The site on this target, a DUF2249 domain-containing protein from an Opitutaceae bacterium, mixes nonpolar side chains with charged ones across a helix and the strand and loops beside it. A binder has to cover the greasy patches without stranding a charge away from water or a partner. Here the binder is a nanobody, numbered straight along its chain rather than by an antibody scheme. Every structure and binding outcome below is a computer prediction, and none has been measured.

Target: MPDTTTLPEELFDARQLPCEIKRPAVIARCCQLPLGRSFIFLNGHDPVPLRRHLDQTFPGCFRWEPLACEEADSIRLRVTKTAEPVGGFGEAASFSCS

Starting nanobody: QVQLVESGGGLVQAGGTLKLSCAASGSTSGILLMAWYRQAPGKQRELVASISPRGGTEYADSVKGRFTISKDNAENTLYLRMNSLKPEDTAVYYCKAYVLRSGRVYSYWGQGTQVTVSS

Modelled complex:
Amino acid sequence: MPDTTTLPEELFDARQLPCEIKRPAVIARCCQLPLGRSFIFLNGHDPVPLRRHLDQTFPGCFRWEPLACEEADSIRLRVTKTAEPVGGFGEAASFSCS
Amino acid sequence: QVQLVESGGGLVQAGGTLKLSCAASGSTSGILLMAWYRQAPGKQRELVASISPRGGTEYADSVKGRFTISKDNAENTLYLRMNSLKPEDTAVYYCKAYVLRSGRVYSYWGQGTQVTVSS
Repeated sequence: MPDTTTLPEELFDARQLPCEIKRPAVIARCCQLPLGRSFIFLNGHDPVPLRRHLDQTFPGCFRWEPLACEEADSIRLRVTKTAEPVGGFGEAASFSCS
Repeated sequence: QVQLVESGGGLVQAGGTLKLSCAASGSTSGILLMAWYRQAPGKQRELVASISPRGGTEYADSVKGRFTISKDNAENTLYLRMNSLKPEDTAVYYCKAYVLRSGRVYSYWGQGTQVTVSS
């Protein structure tokens, strides 16, 4: 097995992001991830349309896993980059992860 | 701290073109997203366009096809090219940077540049 130090997954607290910027900010954060790395998405609710949009825009590139969340009225999701998007973010009708 | 300085605003006739610039300086590492906002007289400030460090862009419906956001990473400069300008585009245009640090998102505004489109 490769010798990897388990680093704390970085938090991305999106609860204070304005609604109009949340989608592009989350996309930007996801694309910043190194391959195989994760962050913890903290939000006030499960943003189903945002998750669907991201999965449609970057098919097969990110995995979203619900986590236990002690805070009332909040949700935690682990977001993992499982493949690197191919092509330009603003031009591709569908991205493939290969 | 990030400092943002806009330039390139002015008076232009309808149908004209302007190119706005926003120079970013200071602690620019960790910039998650940069954006242009505008505030027309009597209206609330609204998002116009955004761009990520890897070049992904989004636009407000009212400007799609007419405005282009871009950046020059070597110069830490954000641009907004505005074509086919209309009187309703008259506003103060603001540059904004969103920075992720230690799990929290901070934001920084420029002071704005006036764009006036006459009929």

At the outset, the nanobody's CDR1 leucines, L32 and L33, rest on the target helix around A25. In CDR2, E58 and R54 form salt bridges with target R23 and E84, while CDR3 lies against target F12 and D13. Each mutant is compared with the baseline, the best design so far.

## Positions 52 and 98

Changing S to D at position 52 and Y to W at position 98 is predicted to reduce affinity sharply. In the baseline, binder S52 sits against target A28 and binder Y98 against target I21. The mutant cannot be placed reliably on the target. A charge beside a nonpolar surface or an oversized ring could be responsible, but this pair cannot tell us which.

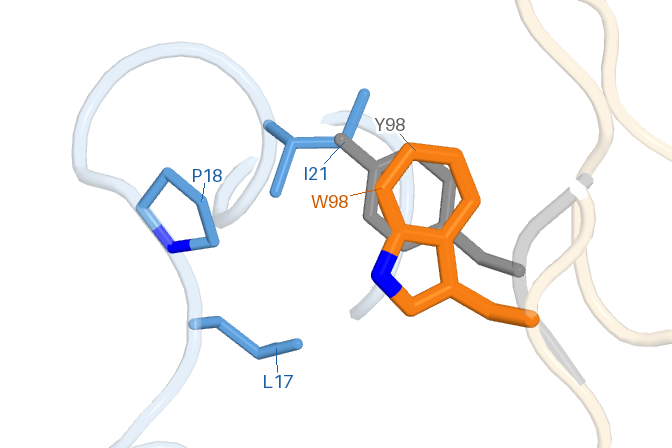
Y to W at position 98 near target L17, P18 and I21, with the old side chain gray, the new one orange and target residues blue. These views use one predicted model apiece and draw its polar contacts as dashes; the discussion ignores those that don't recur across predictions.

## Position 103

The short version for G to K at position 103: much weaker predicted binding. Binder G103, in CDR3, makes a backbone-to-backbone hydrogen bond with target D13, and with lysine no dependable complex emerges. Glycine allows close approach and unusual backbone angles, either of which this contact may need.

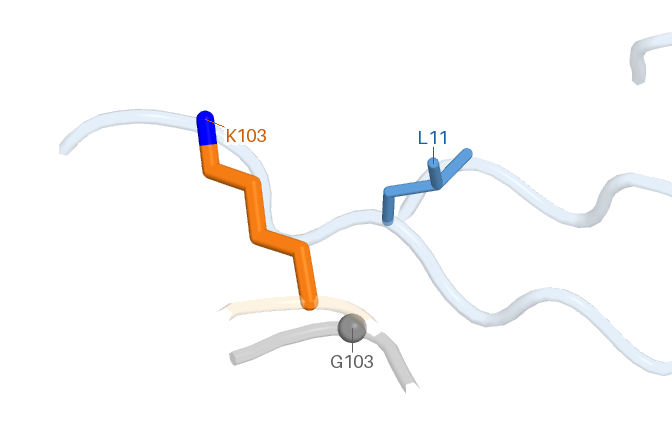
G to K at position 103, beside target L11.

## Positions 32 and 98

The mutant with L to I at position 32 and Y to W at position 98 is predicted to associate far less readily than the baseline. Binder L32 normally fits among target F12, A25, A28 and R29. Isoleucine branches closer to the backbone and might fit poorly there, but the mutant's placement is uncertain. W98 is now common to two poor results, though never tested alone.

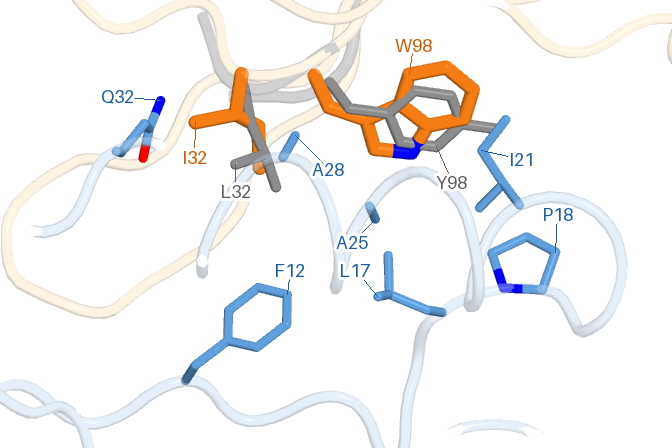
L to I at position 32 and Y to W at position 98, overlaid on the baseline pose near target F12, I21, A25 and A28.

## Positions 58 and 100

Changing E to T at position 58 and L to W at position 100 is predicted to lower affinity greatly. Binder T58 touches target A92, giving up the salt bridge to R23 and the contact with P24. Binder W100 keeps the leucine's partners, target F12 and R29, and adds E10. Meanwhile binder L32 loses target A25 and A28, and binder S52 loses A28, suggesting a looser hold on the helix.

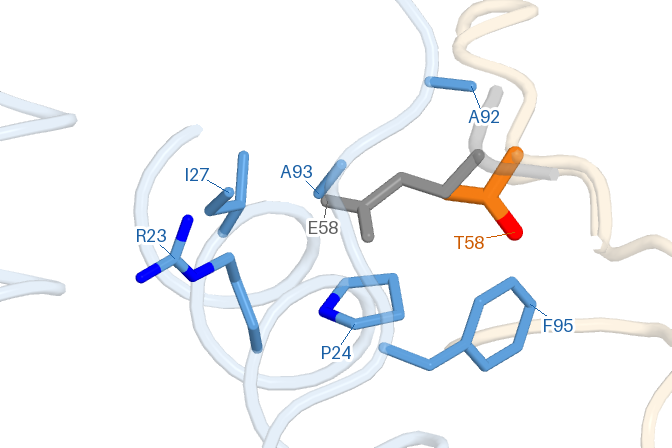
E to T at position 58, with target R23, P24 and A92.

## Positions 54 and 59

For R to K at position 54 with Y to F at position 59, the forecast is better binding. Binder K54 still rests on target C31, but loses arginine's hydrogen bond to that backbone, its contact with F89 and its salt bridge to E84. It also sheds a close approach to the like-charged target K81. Binder F59 grazes target A93, S94 and F95, where tyrosine had no steady contact. Relieved repulsion or the less polar ring might explain the gain. Both mutations enter the baseline.

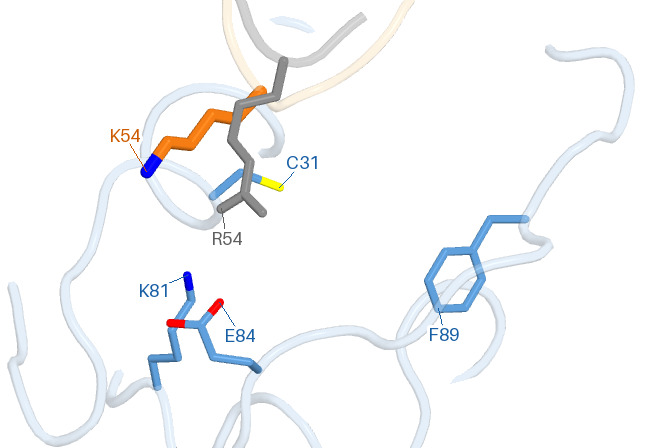
R to K at position 54, with target C31, K81, E84 and F89.

## Position 50

With S to I at position 50, the nanobody is predicted to associate more readily. Serine only brushes target I21, P24 and F95, whereas isoleucine sits firmly against all three, apparently filling a nonpolar gap. Binder T57 and F59 also gain backbone hydrogen bonds to target A93, and F59 contacts A92, although binder L33 lets go of target I21. This single mutation seems to help seat the target's C-terminal loop, and it is carried forward.

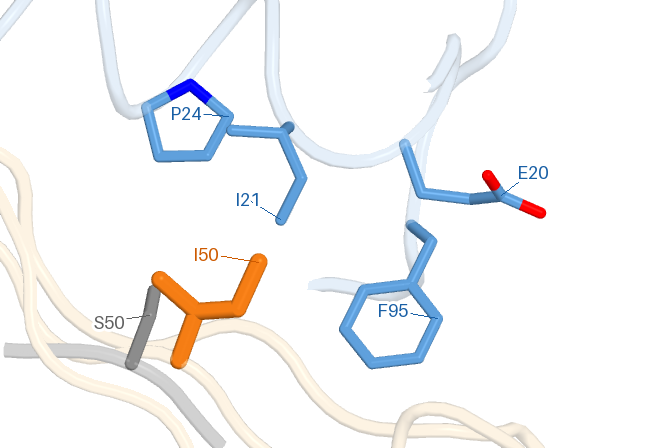
S to I at position 50, among target I21, P24 and F95.

## Positions 33 and 50

Changing L to A at position 33 and I to R at position 50 is predicted to weaken affinity severely. No trustworthy complex results. Alanine removes most of the side chain that covered target P24 and A25, and arginine brings a charge to the greasy patch at target I21, P24 and F95. Either could be costly.

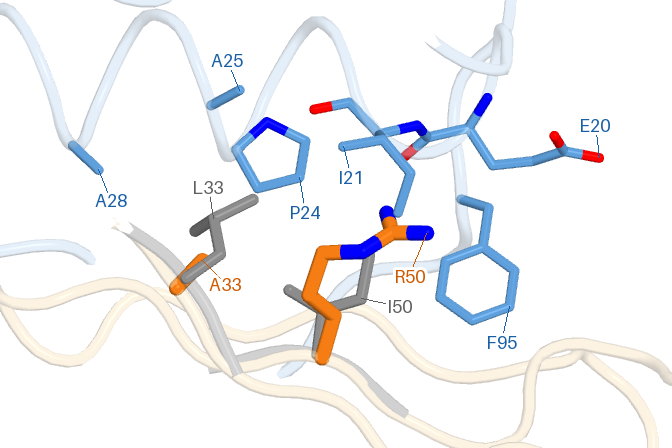
L to A at position 33 and I to R at position 50, overlaid on the baseline pose near target I21, P24, A25 and F95.

## Positions 32 and 58

In brief, L to P at position 32 with E to Q at position 58 gives much worse predicted binding. The model cannot settle on a pose. Proline would constrain CDR1 and shorten its reach toward target F12 and the helix. Glutamine resembles glutamate in shape but lacks the charge that pairs with target R23.

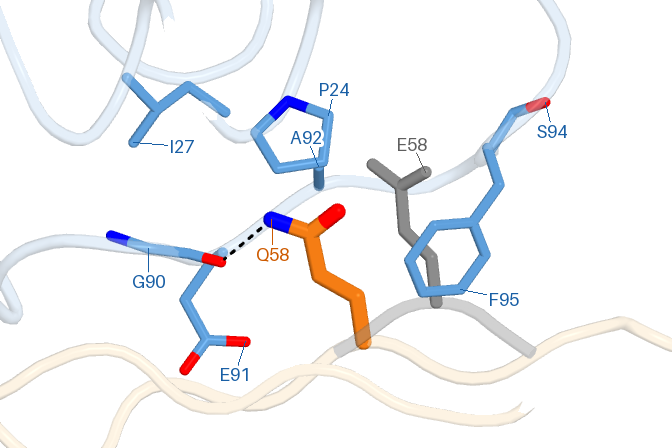
E to Q at position 58, near target P24, I27 and F95.

## Positions 31 and 33

The mutant with I to R at position 31 and L to G at position 33 is expected to associate far less readily. It adopts a different pose. Binder I31 only skimmed target Q32, and arginine finds no steady partner. Binder G33 merely grazes target I21, where leucine covered P24 and A25. Losing that side chain may be what lets the nanobody shift.

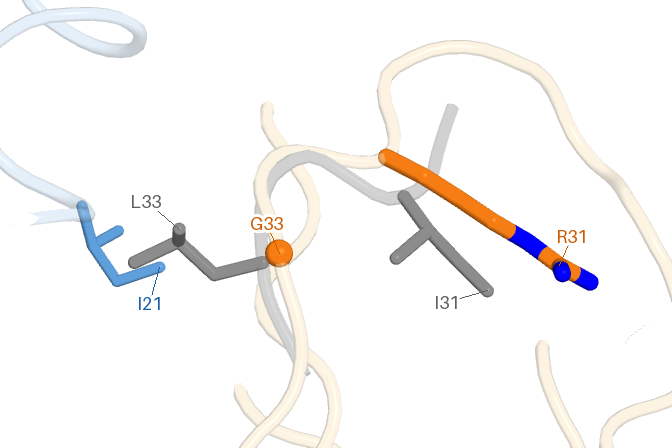
I to R at position 31 and L to G at position 33, with the old binder overlaid on the new pose near target I21.

## Positions 59 and 105

Changing F to Y at position 59 and V to A at position 105 is predicted to cut affinity steeply, and leaves the pose in doubt. Restoring the hydroxyl may disturb the place where binder F59 meets target A92 and A93. Shrinking binder V105 would uncover some of target F12 and L17. The two effects cannot be separated.

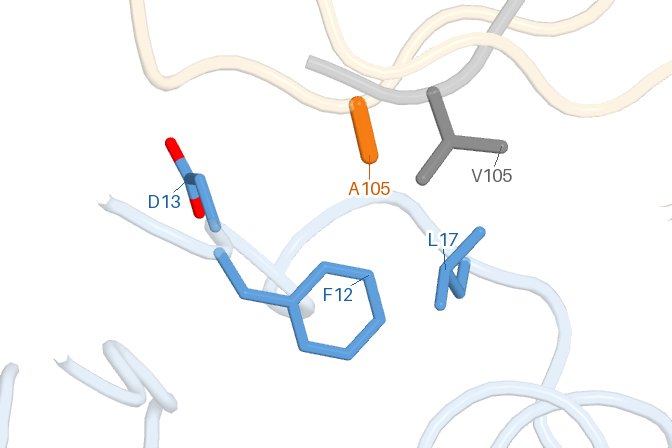
V to A at position 105, with target F12, D13 and L17.

## Positions 33 and 58

The outlook for L to F at position 33 with E to Y at position 58 is much weaker predicted binding. Binder F33 contacts target A25 and A28 instead of P24 and A25. Binder Y58 lies along target A93 to F95 but loses P24 and the R23 salt bridge. Binder L47 also leaves target E20, binder F59 leaves A92, and binder T57 drops its hydrogen bond to A93. The larger rings seem to disrupt the fit around them.

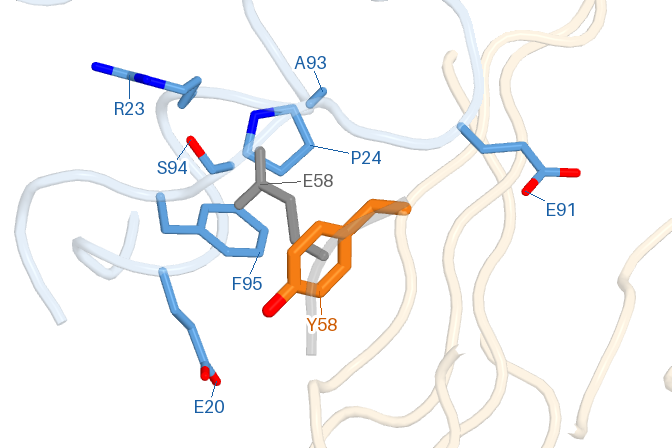
E to Y at position 58, with target R23, P24, A93, S94 and F95.

## Positions 33 and 98

With L to R at position 33 and Y to L at position 98, the nanobody is predicted to associate far less readily. There is no credible pose to inspect. Arginine would put a charge against the nonpolar target P24 and A25, while leucine removes the ring that rested on target I21.

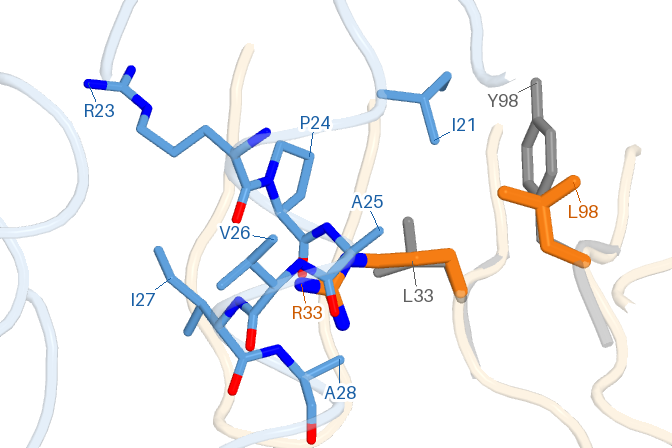
L to R at position 33 and Y to L at position 98, overlaid on the baseline pose near target I21, P24 and A25.

## Positions 54 and 57

Changing K to L at position 54 and T to A at position 57 is predicted to leave affinity about the same. Binder L54 keeps target C31 and trades lysine's hydrogen bond to the P85 backbone for contact with target F58. Binder A57 retains the hydrogen bond to target A93, which uses only backbone atoms. Neither original side chain appears essential, and the baseline stays.

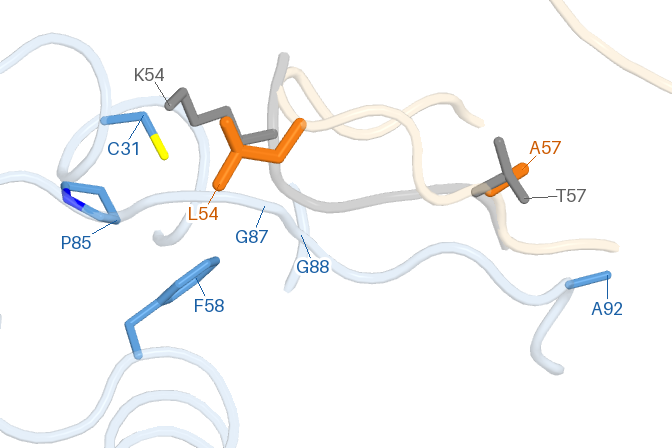
K to L at position 54 and T to A at position 57, with target C31, F58, P85 and A92.

## Position 103 again

The short version for G to M at position 103: far poorer predicted binding. As with lysine, no reliable pose remains in which to find the hydrogen bond to target D13. Methionine is neutral, so space or backbone geometry explains both results better than charge does.

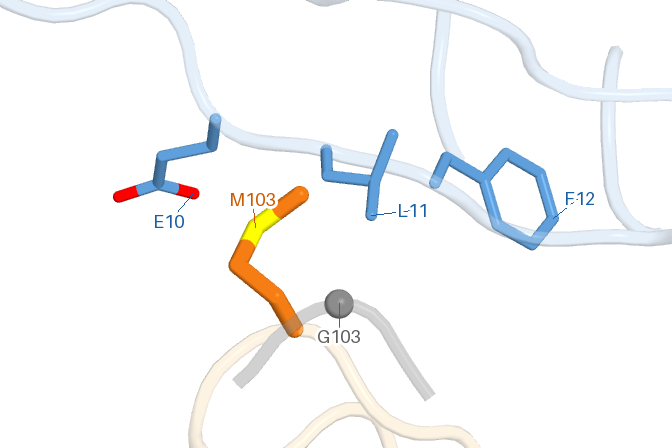
G to M at position 103, overlaid on the baseline pose near target E10, L11 and F12.

## Position 52

The mutant with S to G at position 52 is predicted to associate less readily. Serine lightly touches target P24, I27 and A28, while glycine just skims F95. Binder Y37 gains a hydrogen bond to target E20 and binder P53 reaches target Q32. However, binder T57 loses its bond to target A93, and binder E58 loses contact with P24 and A93. Extra flexibility may unsettle CDR2.

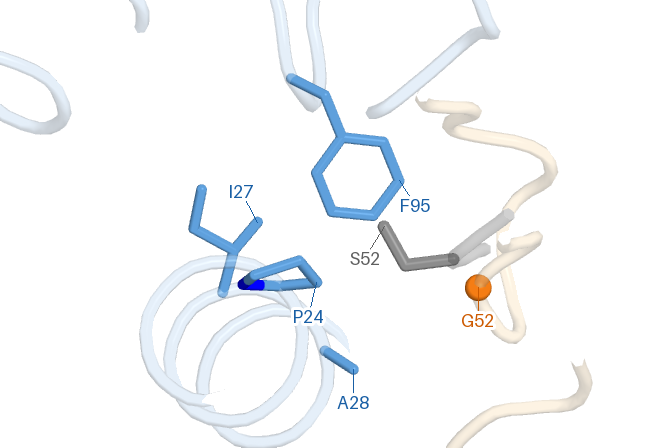
S to G at position 52, with target P24, I27, A28 and F95.

## Positions 52 and 56

Changing S to P at position 52 and G to Q at position 56 is predicted to enhance affinity. Binder P52 nestles against target P24 and I27. Binder Q56 lies on target E91 and A93, where glycine only brushed F89. Binder I51 now contacts target F89, and binder K54 and G55 hydrogen-bond to the backbone of target G87 and G88, respectively, although binder E58 loses P24 and A93. A stiffer CDR2 would fit the earlier glycine result, but neither mutation is isolated. Both are kept.

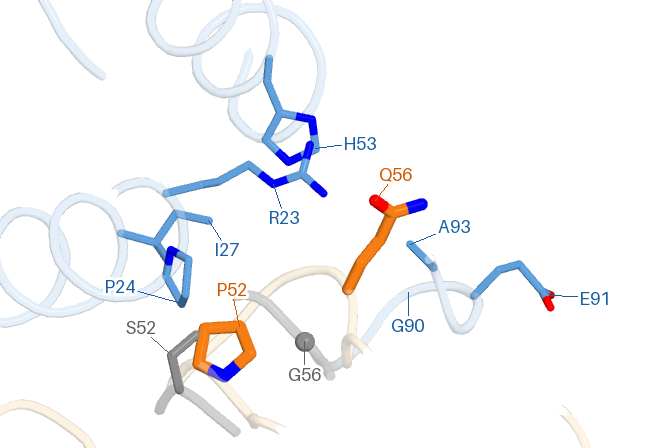
S to P at position 52 and G to Q at position 56, with target P24, I27, E91 and A93.

## What the predictions favor

That mutant is the best overall, with a confidently modelled interface and far better predicted binding than the starting nanobody. Its changes, I50, P52, K54, Q56 and F59, all lie in CDR2.

Final nanobody: QVQLVESGGGLVQAGGTLKLSCAASGSTSGILLMAWYRQAPGKQRELVAIIPPKGQTEFADSVKGRFTISKDNAENTLYLRMNSLKPEDTAVYYCKAYVLRSGRVYSYWGQGTQVTVSS

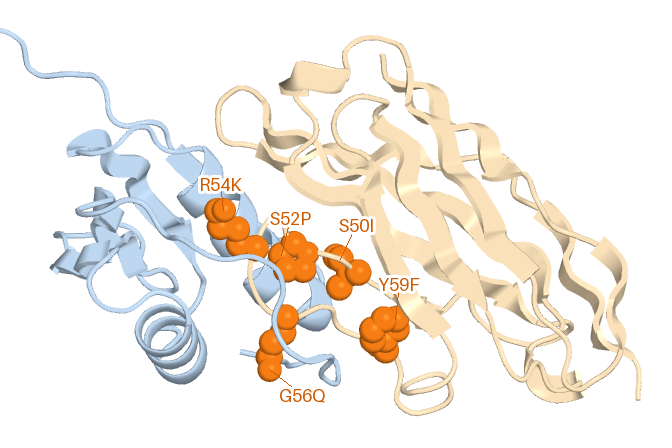
The final complex, with the target pale blue, the binder pale orange and the changed side chains as orange spheres.

Against the target helix, the predictions favor moderately sized nonpolar side chains: binder L32, L33, I50 and P52, with Y98 over target I21. Of the gains, only I50 is demonstrated alone. They also favor a CDR2 that hydrogen-bonds to the backbone of the target's C-terminal loop through binder G55, T57 and F59, alongside Q56 and a salt bridge from binder E58 to target R23. Positions 54 and 57 look more forgiving. In CDR3, the favored arrangement keeps glycine at 103 beside target D13, with binder L100 and V105 covering target F12.

The clearest things to avoid are a long side chain at binder position 103 and glycine at 52. Charges on the nonpolar helix face, resizing L33, replacing Y98 and removing the charge of E58 also accompany large predicted losses, although each comes paired with another mutation.